# Antibody swaps against the CBM2 domain of endoglucanase A

The target is the CBM2 domain of endoglucanase A from Thermobispora bispora.

Target sequence: QPPAGRACEATYALVNQWPGGFQAEVTVKNTGSSPINGWTVQWTLPSGQSITQLWNGDLSTSGSNVTVRNVSWNGNVPAGGSTSFGFLGSGTGQLSSSITCSAS

Starting antibody Fv, numbered sequentially along each chain: VH: QVQLVQSGAEVKKPGASVKVSCKASGYSSNILFAHWVRQAPGQGLEWMGYIIPVFGYSKYAQNFQDRVTMTRDTSISTAYMELSRLRSDDTAVYYCARDSGRHFSGAFAYWGQGTTVTVSS VL: DIVMSQSPSSLSASVGDRVTITCKSSQSVFYPIHNRYRLAWYQQKPGKSPKLLIYWADELESGVPDRFSGSGSGTDFTLTISSLQPEDFATYYCQQSLKLWTFGQGTKLEIK

Backbone model:
Amino acid sequence: QPPAGRACEATYALVNQWPGGFQAEVTVKNTGSSPINGWTVQWTLPSGQSITQLWNGDLSTSGSNVTVRNVSWNGNVPAGGSTSFGFLGSGTGQLSSSITCSAS
Amino acid sequence: QVQLVQSGAEVKKPGASVKVSCKASGYSSNILFAHWVRQAPGQGLEWMGYIIPVFGYSKYAQNFQDRVTMTRDTSISTAYMELSRLRSDDTAVYYCARDSGRHFSGAFAYWGQGTTVTVSS
Amino acid sequence: DIVMSQSPSSLSASVGDRVTITCKSSQSVFYPIHNRYRLAWYQQKPGKSPKLLIYWADELESGVPDRFSGSGSGTDFTLTISSLQPEDFATYYCQQSLKLWTFGQGTKLEIK
């Protein structure tokens, strides 16, 4: 298998909190040597947490499993570059699982 | 694009309250954050605070903390700013403002037309 | 509390001139999540709402003429108008948004 020229990492940041809610941002970094033409970020929501609004990403959920894909304008990320999406959620905003990134 | 339309000019006496509205329309009318900024005659811009309409959570600049209340009615895409115990130096134009939702820079891409509030005896 | 200081407070220039306005913050406005500075520039004409020119310190807002540009890093930022036009008569404000929101005091640009 050729070495992956396409790779990404997702980094979660808790930006703001208030009683019952939070704001988070997720940075998608191209850690590979080639441009990527799409990304998918996945994680599992902790108990008591939900997503109320999400921007700069295409959200889908299956139970507590969250998938966020790029939108039409932020999927092309040059090598070493970054993009991001953000969301508001209910709950405390802590992650209980690792957050993963897949590049296309 | 987002359009922000504010309520009309107000004349108030010292000690009264004023409530200014800001209605959003257009493609990104779902408001994540609504900010309020004022400008006294001949003076610069002064940030007053924001509200997160989905949650009703507000955060205020320290010097307005005791007198300002920011609320909303999400059913009509409208944010409100109420300033109480008015004094003459509250005479200003009050703006609502919002980030574009595209670049998340914290910069205000959309501004209402402004609401003039005059506080005089 | 991040204090924003603009220089100069006012200036006069002729059509066609290159104009530079500076903005200094009392502490860094670097936002690690985006690897950018939370620094914006606005234009305000008399009787009008402010209009966003520059975000992320150096990104041009859609619909803004390319004679406007932003630069800087750390605590020192510059707005440049490369060839001044008559419609650029206005007051210009910088703004940080890293810790709450604060504006510079403004720079009034008058055209000779």

All structures and binding effects here are computed estimates that only experiments could confirm.

## Trial 1

Q: Is complex formation predicted to be favoured or disfavoured by heavy-chain L32P?

A: Favoured, and this variant becomes the running best. In CDR-H1, leucine lies against target Q53 and W55, whereas proline meets W55 and L88. Heavy-chain F55 also trades target G89 for T52. Proline's compact ring may suit these nonpolar neighbours and steady the loop.

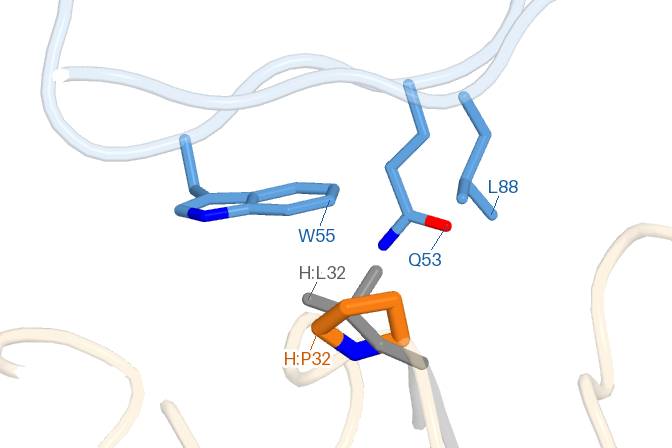
Heavy-chain L32P beside target Q53, W55 and L88, with the old side chain gray, the new one orange and target residues blue. Dashes in these pictures mark polar contacts in a single prediction; a bond that most other predictions lack is treated as absent in the text.

## Trial 2

Q: With heavy-chain N30S, is the binder expected to become less sticky toward the target?

A: No, it is predicted to be about equally sticky, so the running best stands. This CDR-H1 residue grazes target Q53 before and W55 afterwards. Its neighbours gain packing while hydrogen bonds to target N56 and E25 disappear, changes that may cancel out.

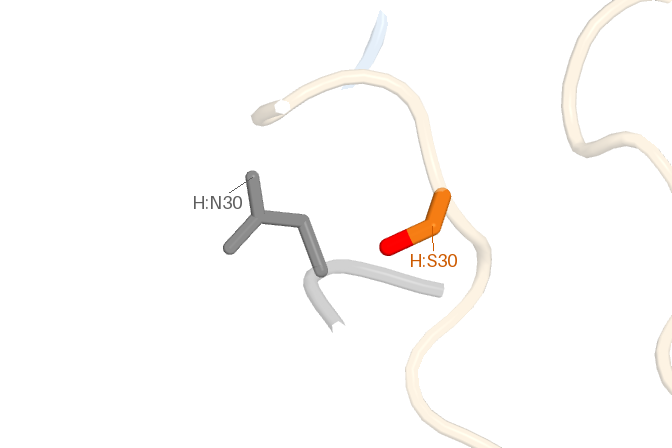
Heavy-chain N30S, with the old binder laid onto the new pose.

## Trial 3

Q: Is the computed effect of heavy-chain F104M on affinity positive, negative, or null?

A: Positive, and the swap is carried forward. In CDR-H3, phenylalanine rests on target W55, but methionine lies along the strand residues E25, S84 and F85. The heavy-chain G101 backbone also gains a hydrogen bond to target N56. A flexible side chain may fit this surface better than a rigid ring.

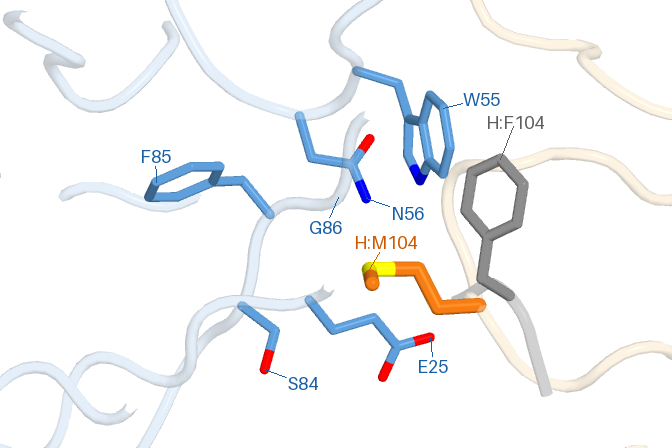
Heavy-chain F104M among target E25, W55, N56, S84 and F85.

## Trial 4

Q: Does heavy-chain G101P favour or disfavour the modelled complex?

A: It slightly disfavours it, leaving the running best unchanged. Either residue lets this CDR-H3 backbone hydrogen-bond to target N56. However, heavy-chain F55 loses target T52 and G89, and heavy-chain M104 loses target E25. A stiffer loop may shift the fit, outweighing new contacts at light-chain I33.

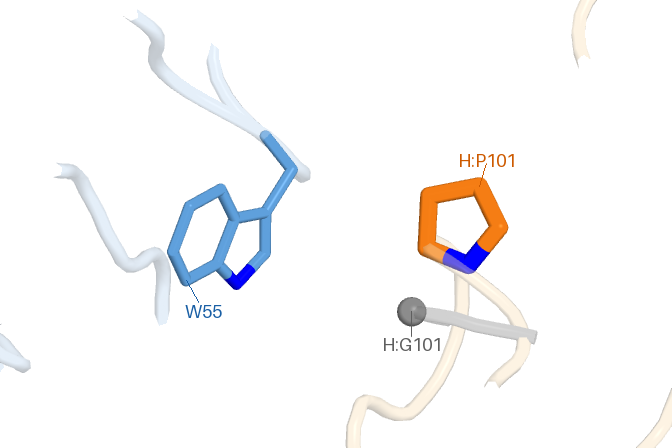
Heavy-chain G101P beside target W55.

## Trial 5

Q: Does heavy-chain S100N make the binder less sticky in the predictions?

A: No, predicted stickiness is about equal, and the swap is set aside. Neither polar side chain engages the target steadily from this CDR-H3 position. Gains elsewhere, including a salt bridge from light-chain R38 to target E25, may offset lost packing at target L88 and G89.

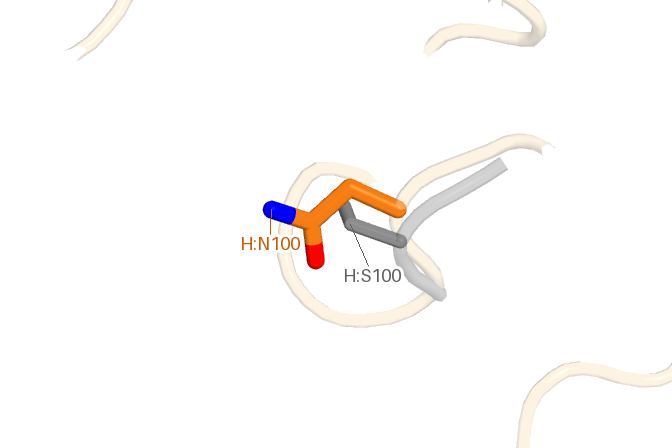
Close-up of heavy-chain S100N.

## Trial 6

Q: Is the predicted effect of heavy-chain N30D on affinity positive, negative, or null?

A: Essentially null, so asparagine stays. In the running best it leans against target W55, and the similarly shaped aspartate does likewise despite its charge. A new hydrogen bond from heavy-chain Y27 to target Q53 brings no evident advantage.

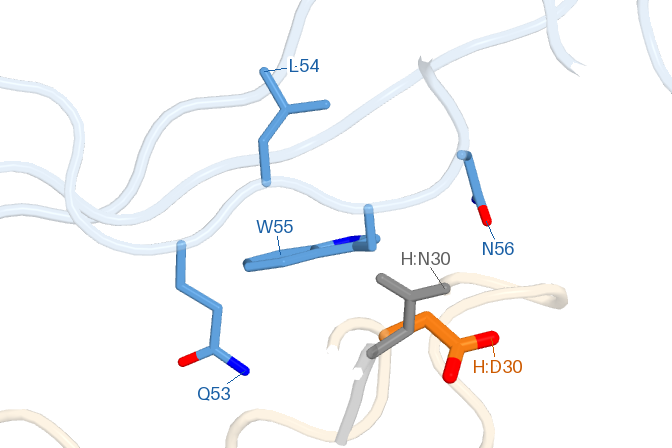
Heavy-chain N30D near target Q53, L54, W55 and N56.

## Trial 7

Q: Is computed complex formation favoured or disfavoured by heavy-chain I31M+P53L+S100N+G101P?

A: Favoured, and all four swaps enter the running best. Heavy-chain P101 keeps the backbone hydrogen bond to target N56 and adds contact with W55, whose aromatic face suits a proline ring. Heavy-chain position 31 still only brushes target Q53, and heavy-chain positions 53 and 100 make no lasting contact before or after.

Alone, G101P is slightly unfavourable and S100N neutral. The swaps may reshape the loops together, but none can take individual credit.

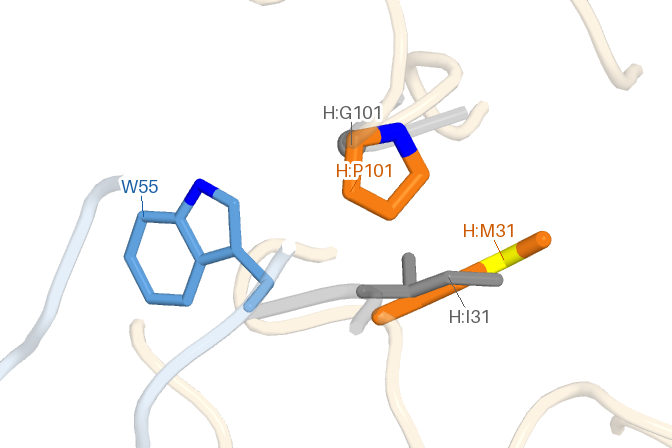
Heavy-chain G101P and I31M with target W55.

## Trial 8

Q: With heavy-chain N30T, does the modelled binder become less sticky?

A: No, it is modelled as about equally sticky, and the running best holds. Asparagine hydrogen-bonds to target Q53 through its backbone, while threonine both bonds to Q53 and nestles against it. As with serine and aspartate, one small polar residue seems as serviceable as another.

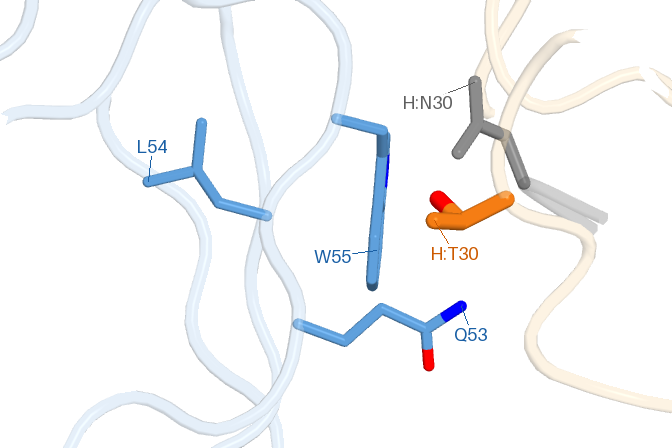
Heavy-chain N30T beside target Q53, L54 and W55.

## Trial 9

Q: Is the expected effect of light-chain H34I on affinity positive, negative, or null?

A: Negative, so histidine stays. From CDR-L1 it hydrogen-bonds to target E25, whereas isoleucine merely skims E25, T27 and S84. Removing a polar partner from a carboxylate is a plausible cost. Heavy-chain P101 also loses its hold on target W55 and N56, which may contribute.

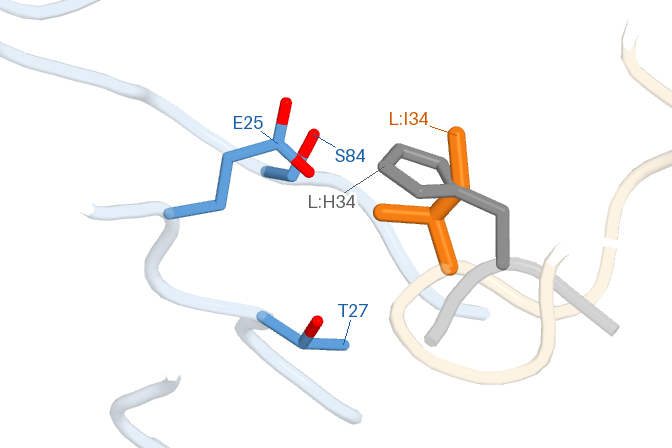
Light-chain H34I near target E25, T27 and S84.

## Trial 10

Q: Is complex formation predicted to be favoured or disfavoured by heavy-chain Y57F?

A: Neither; it is about unchanged, and tyrosine is retained. Both rings lie against target W18 from CDR-H2, and phenylalanine also reaches P19. This suggests that the tyrosine hydroxyl adds little here.

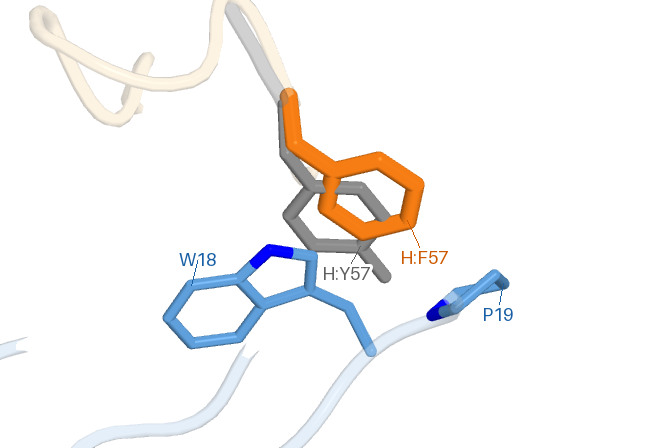
Heavy-chain Y57F beside target W18 and P19.

## Trial 11

Q: Is the heavy-chain I52W variant expected to be less sticky toward the target?

A: Yes, it is predicted to be far less sticky and is dropped. Isoleucine in CDR-H2 sits against target W18. Tryptophan may be too bulky for that space, but the variant yields no reliable bound structure, so its contacts cannot confirm this.

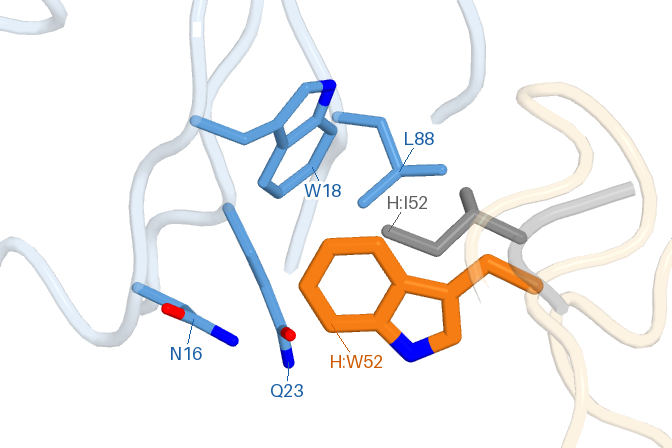
Heavy-chain I52W with target N16, W18, Q23 and L88.

## Trial 12

Q: Is the computed effect on affinity of heavy-chain S29Q+P32M+R102F with light-chain I33Q positive, negative, or null?

A: Slightly negative, and none is kept. Heavy-chain Q29 grazes target L54 and W55, where serine has no steady contact. Heavy-chain M32 retains target W55, and heavy-chain F102 retains target W73 while adding a backbone hydrogen bond to N56. Light-chain Q33 keeps target A13 and adds a backbone bond to T27. These gains do not explain the decline, and no single swap can be blamed.

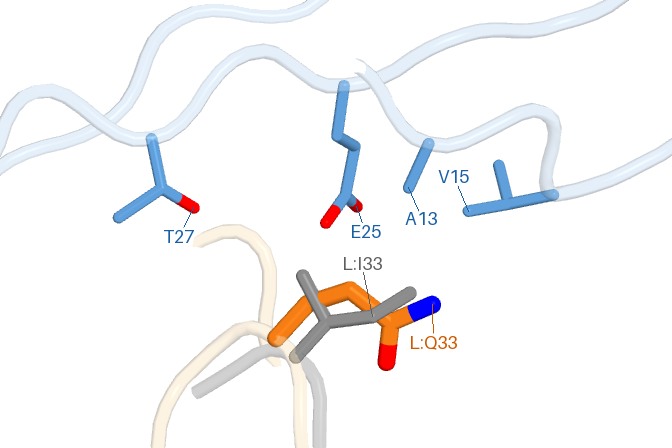
Light-chain I33Q near target A13, V15, E25 and T27.

## Trial 13

Q: Does heavy-chain F55M favour or disfavour the modelled complex?

A: Neither to any clear degree, so phenylalanine remains. Its ring in CDR-H2 spans target W18, G21, T52, L88 and G89, while methionine keeps only W18. Heavy-chain I52 now reaches target L88, which may compensate for the smaller footprint.

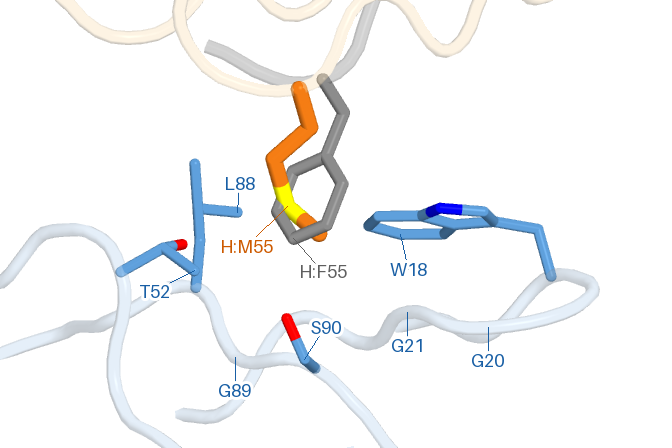
Heavy-chain F55M among target W18, G21, T52, L88 and G89.

## Trial 14

Q: With light-chain I33N, is the binder predicted to become less sticky?

A: No, computed stickiness is about the same, and the running best stands. This CDR-L1 position exchanges nonpolar contact with target A13 for a backbone hydrogen bond to T27. A hydrophobic side chain therefore seems optional here.

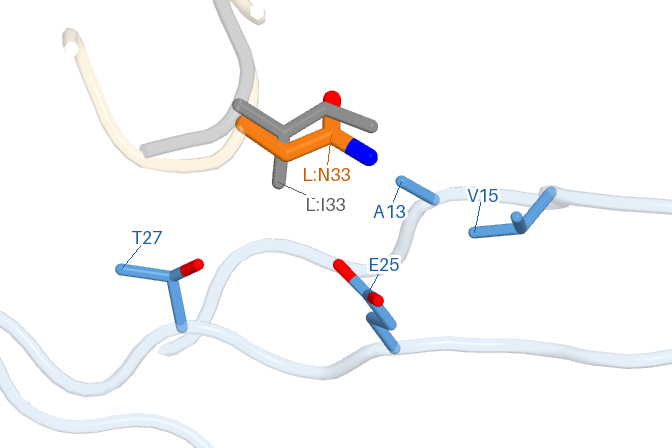
Light-chain I33N near target A13, V15, E25 and T27.

## Trial 15

Q: Is the modelled effect of heavy-chain F55L on affinity positive, negative, or null?

A: Negative, and the swap is discarded. Like methionine, leucine keeps target W18 but gives up G21, T52, L88 and G89, so those losses alone cannot explain the result. Here heavy-chain I52 does not pick up target L88, and branched leucine may adapt less readily than flexible methionine.

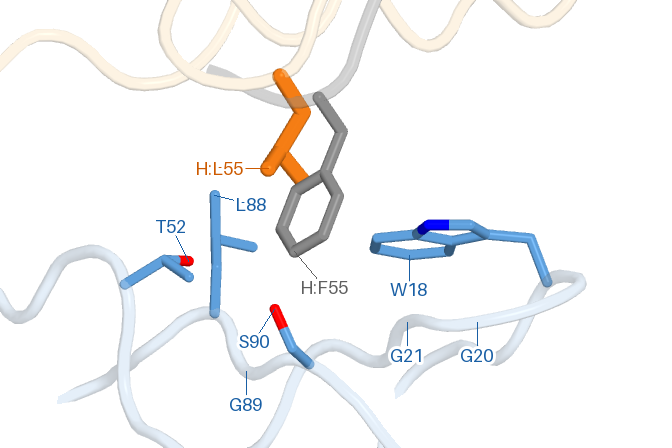
Heavy-chain F55L among target W18, G21, T52, L88 and G89.

## Trial 16

Q: Is computed complex formation favoured or disfavoured by light-chain P32S?

A: Neither; it is essentially unaffected, and proline stays. This CDR-L1 position has no persistent target contact with either residue, and the loop appears to tolerate losing proline's rigidity.

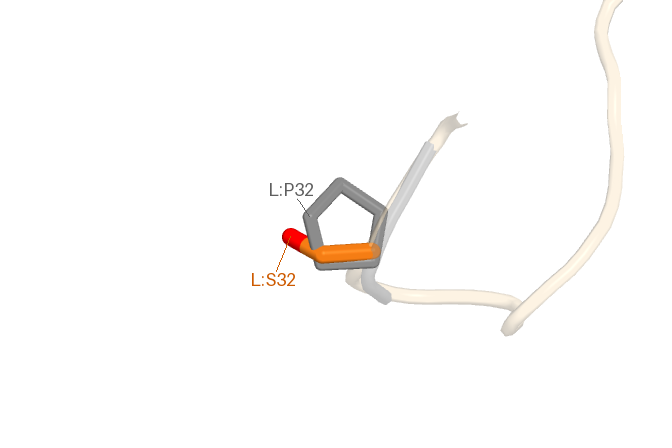
Close-up of light-chain P32S.

## Trial 17

Q: With heavy-chain M31L+Y50S+F55L+R102Q, is the binder expected to become less sticky?

A: Yes, far less sticky by prediction, so the running best is unchanged. Y50S removes a hydrogen bond to target N16, probably because serine is too short, and F55L again shrinks a broad contact to target W18 alone. Heavy-chain position 31 still brushes target Q53, and heavy-chain position 102 still meets target W73. F55L is unfavourable alone and likely contributes, but the further decline cannot be assigned to one swap.

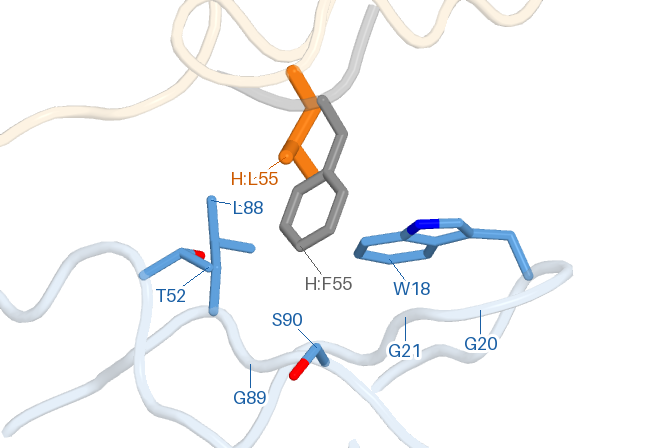
Heavy-chain F55L with target W18, G21, T52, L88 and G89.

## The overall best design

The best design comes from trial 7 and carries heavy-chain I31M+L32P+P53L+S100N+G101P+F104M. It is predicted to bind far better than the start, with a confidently modelled interface.

Its sequence: VH: QVQLVQSGAEVKKPGASVKVSCKASGYSSNMPFAHWVRQAPGQGLEWMGYIILVFGYSKYAQNFQDRVTMTRDTSISTAYMELSRLRSDDTAVYYCARDNPRHMSGAFAYWGQGTTVTVSS VL: DIVMSQSPSSLSASVGDRVTITCKSSQSVFYPIHNRYRLAWYQQKPGKSPKLLIYWADELESGVPDRFSGSGSGTDFTLTISSLQPEDFATYYCQQSLKLWTFGQGTKLEIK

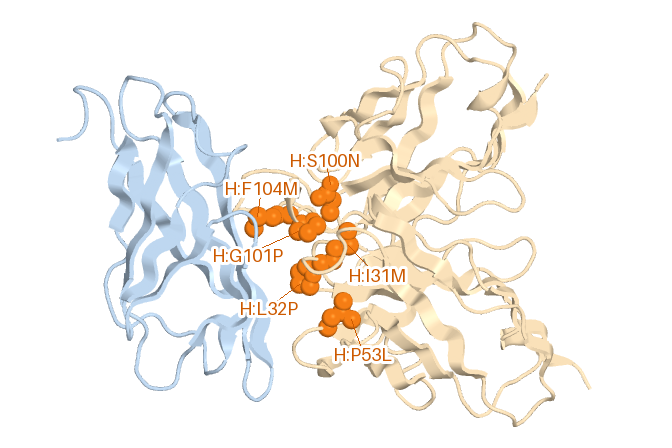
The whole final complex, with the target pale blue, the binder pale orange and side chains that differ from the start as orange spheres.

## What this target wants

The predictions favour closely fitting nonpolar residues around target W18 and W55. At W18, that means heavy-chain I52, a ring at heavy-chain 57, and phenylalanine or methionine at heavy-chain 55. At W55, it means heavy-chain P32 and P101, the latter favoured only alongside its companion swaps. Flexible heavy-chain M104 suits the strand surface at target E25, S84 and F85.

The favoured design also supplies polar partners: light-chain Y31 and H34 for target E25, heavy-chain Y50 for target N16, and the CDR-H3 backbone for target N56. Heavy-chain 30 and light-chain 32 and 33 tolerate the small polar residues tried.

The predictions argue against bulky tryptophan at heavy-chain 52, leucine at heavy-chain 55, and nonpolar isoleucine in place of the hydrogen-bonding light-chain H34.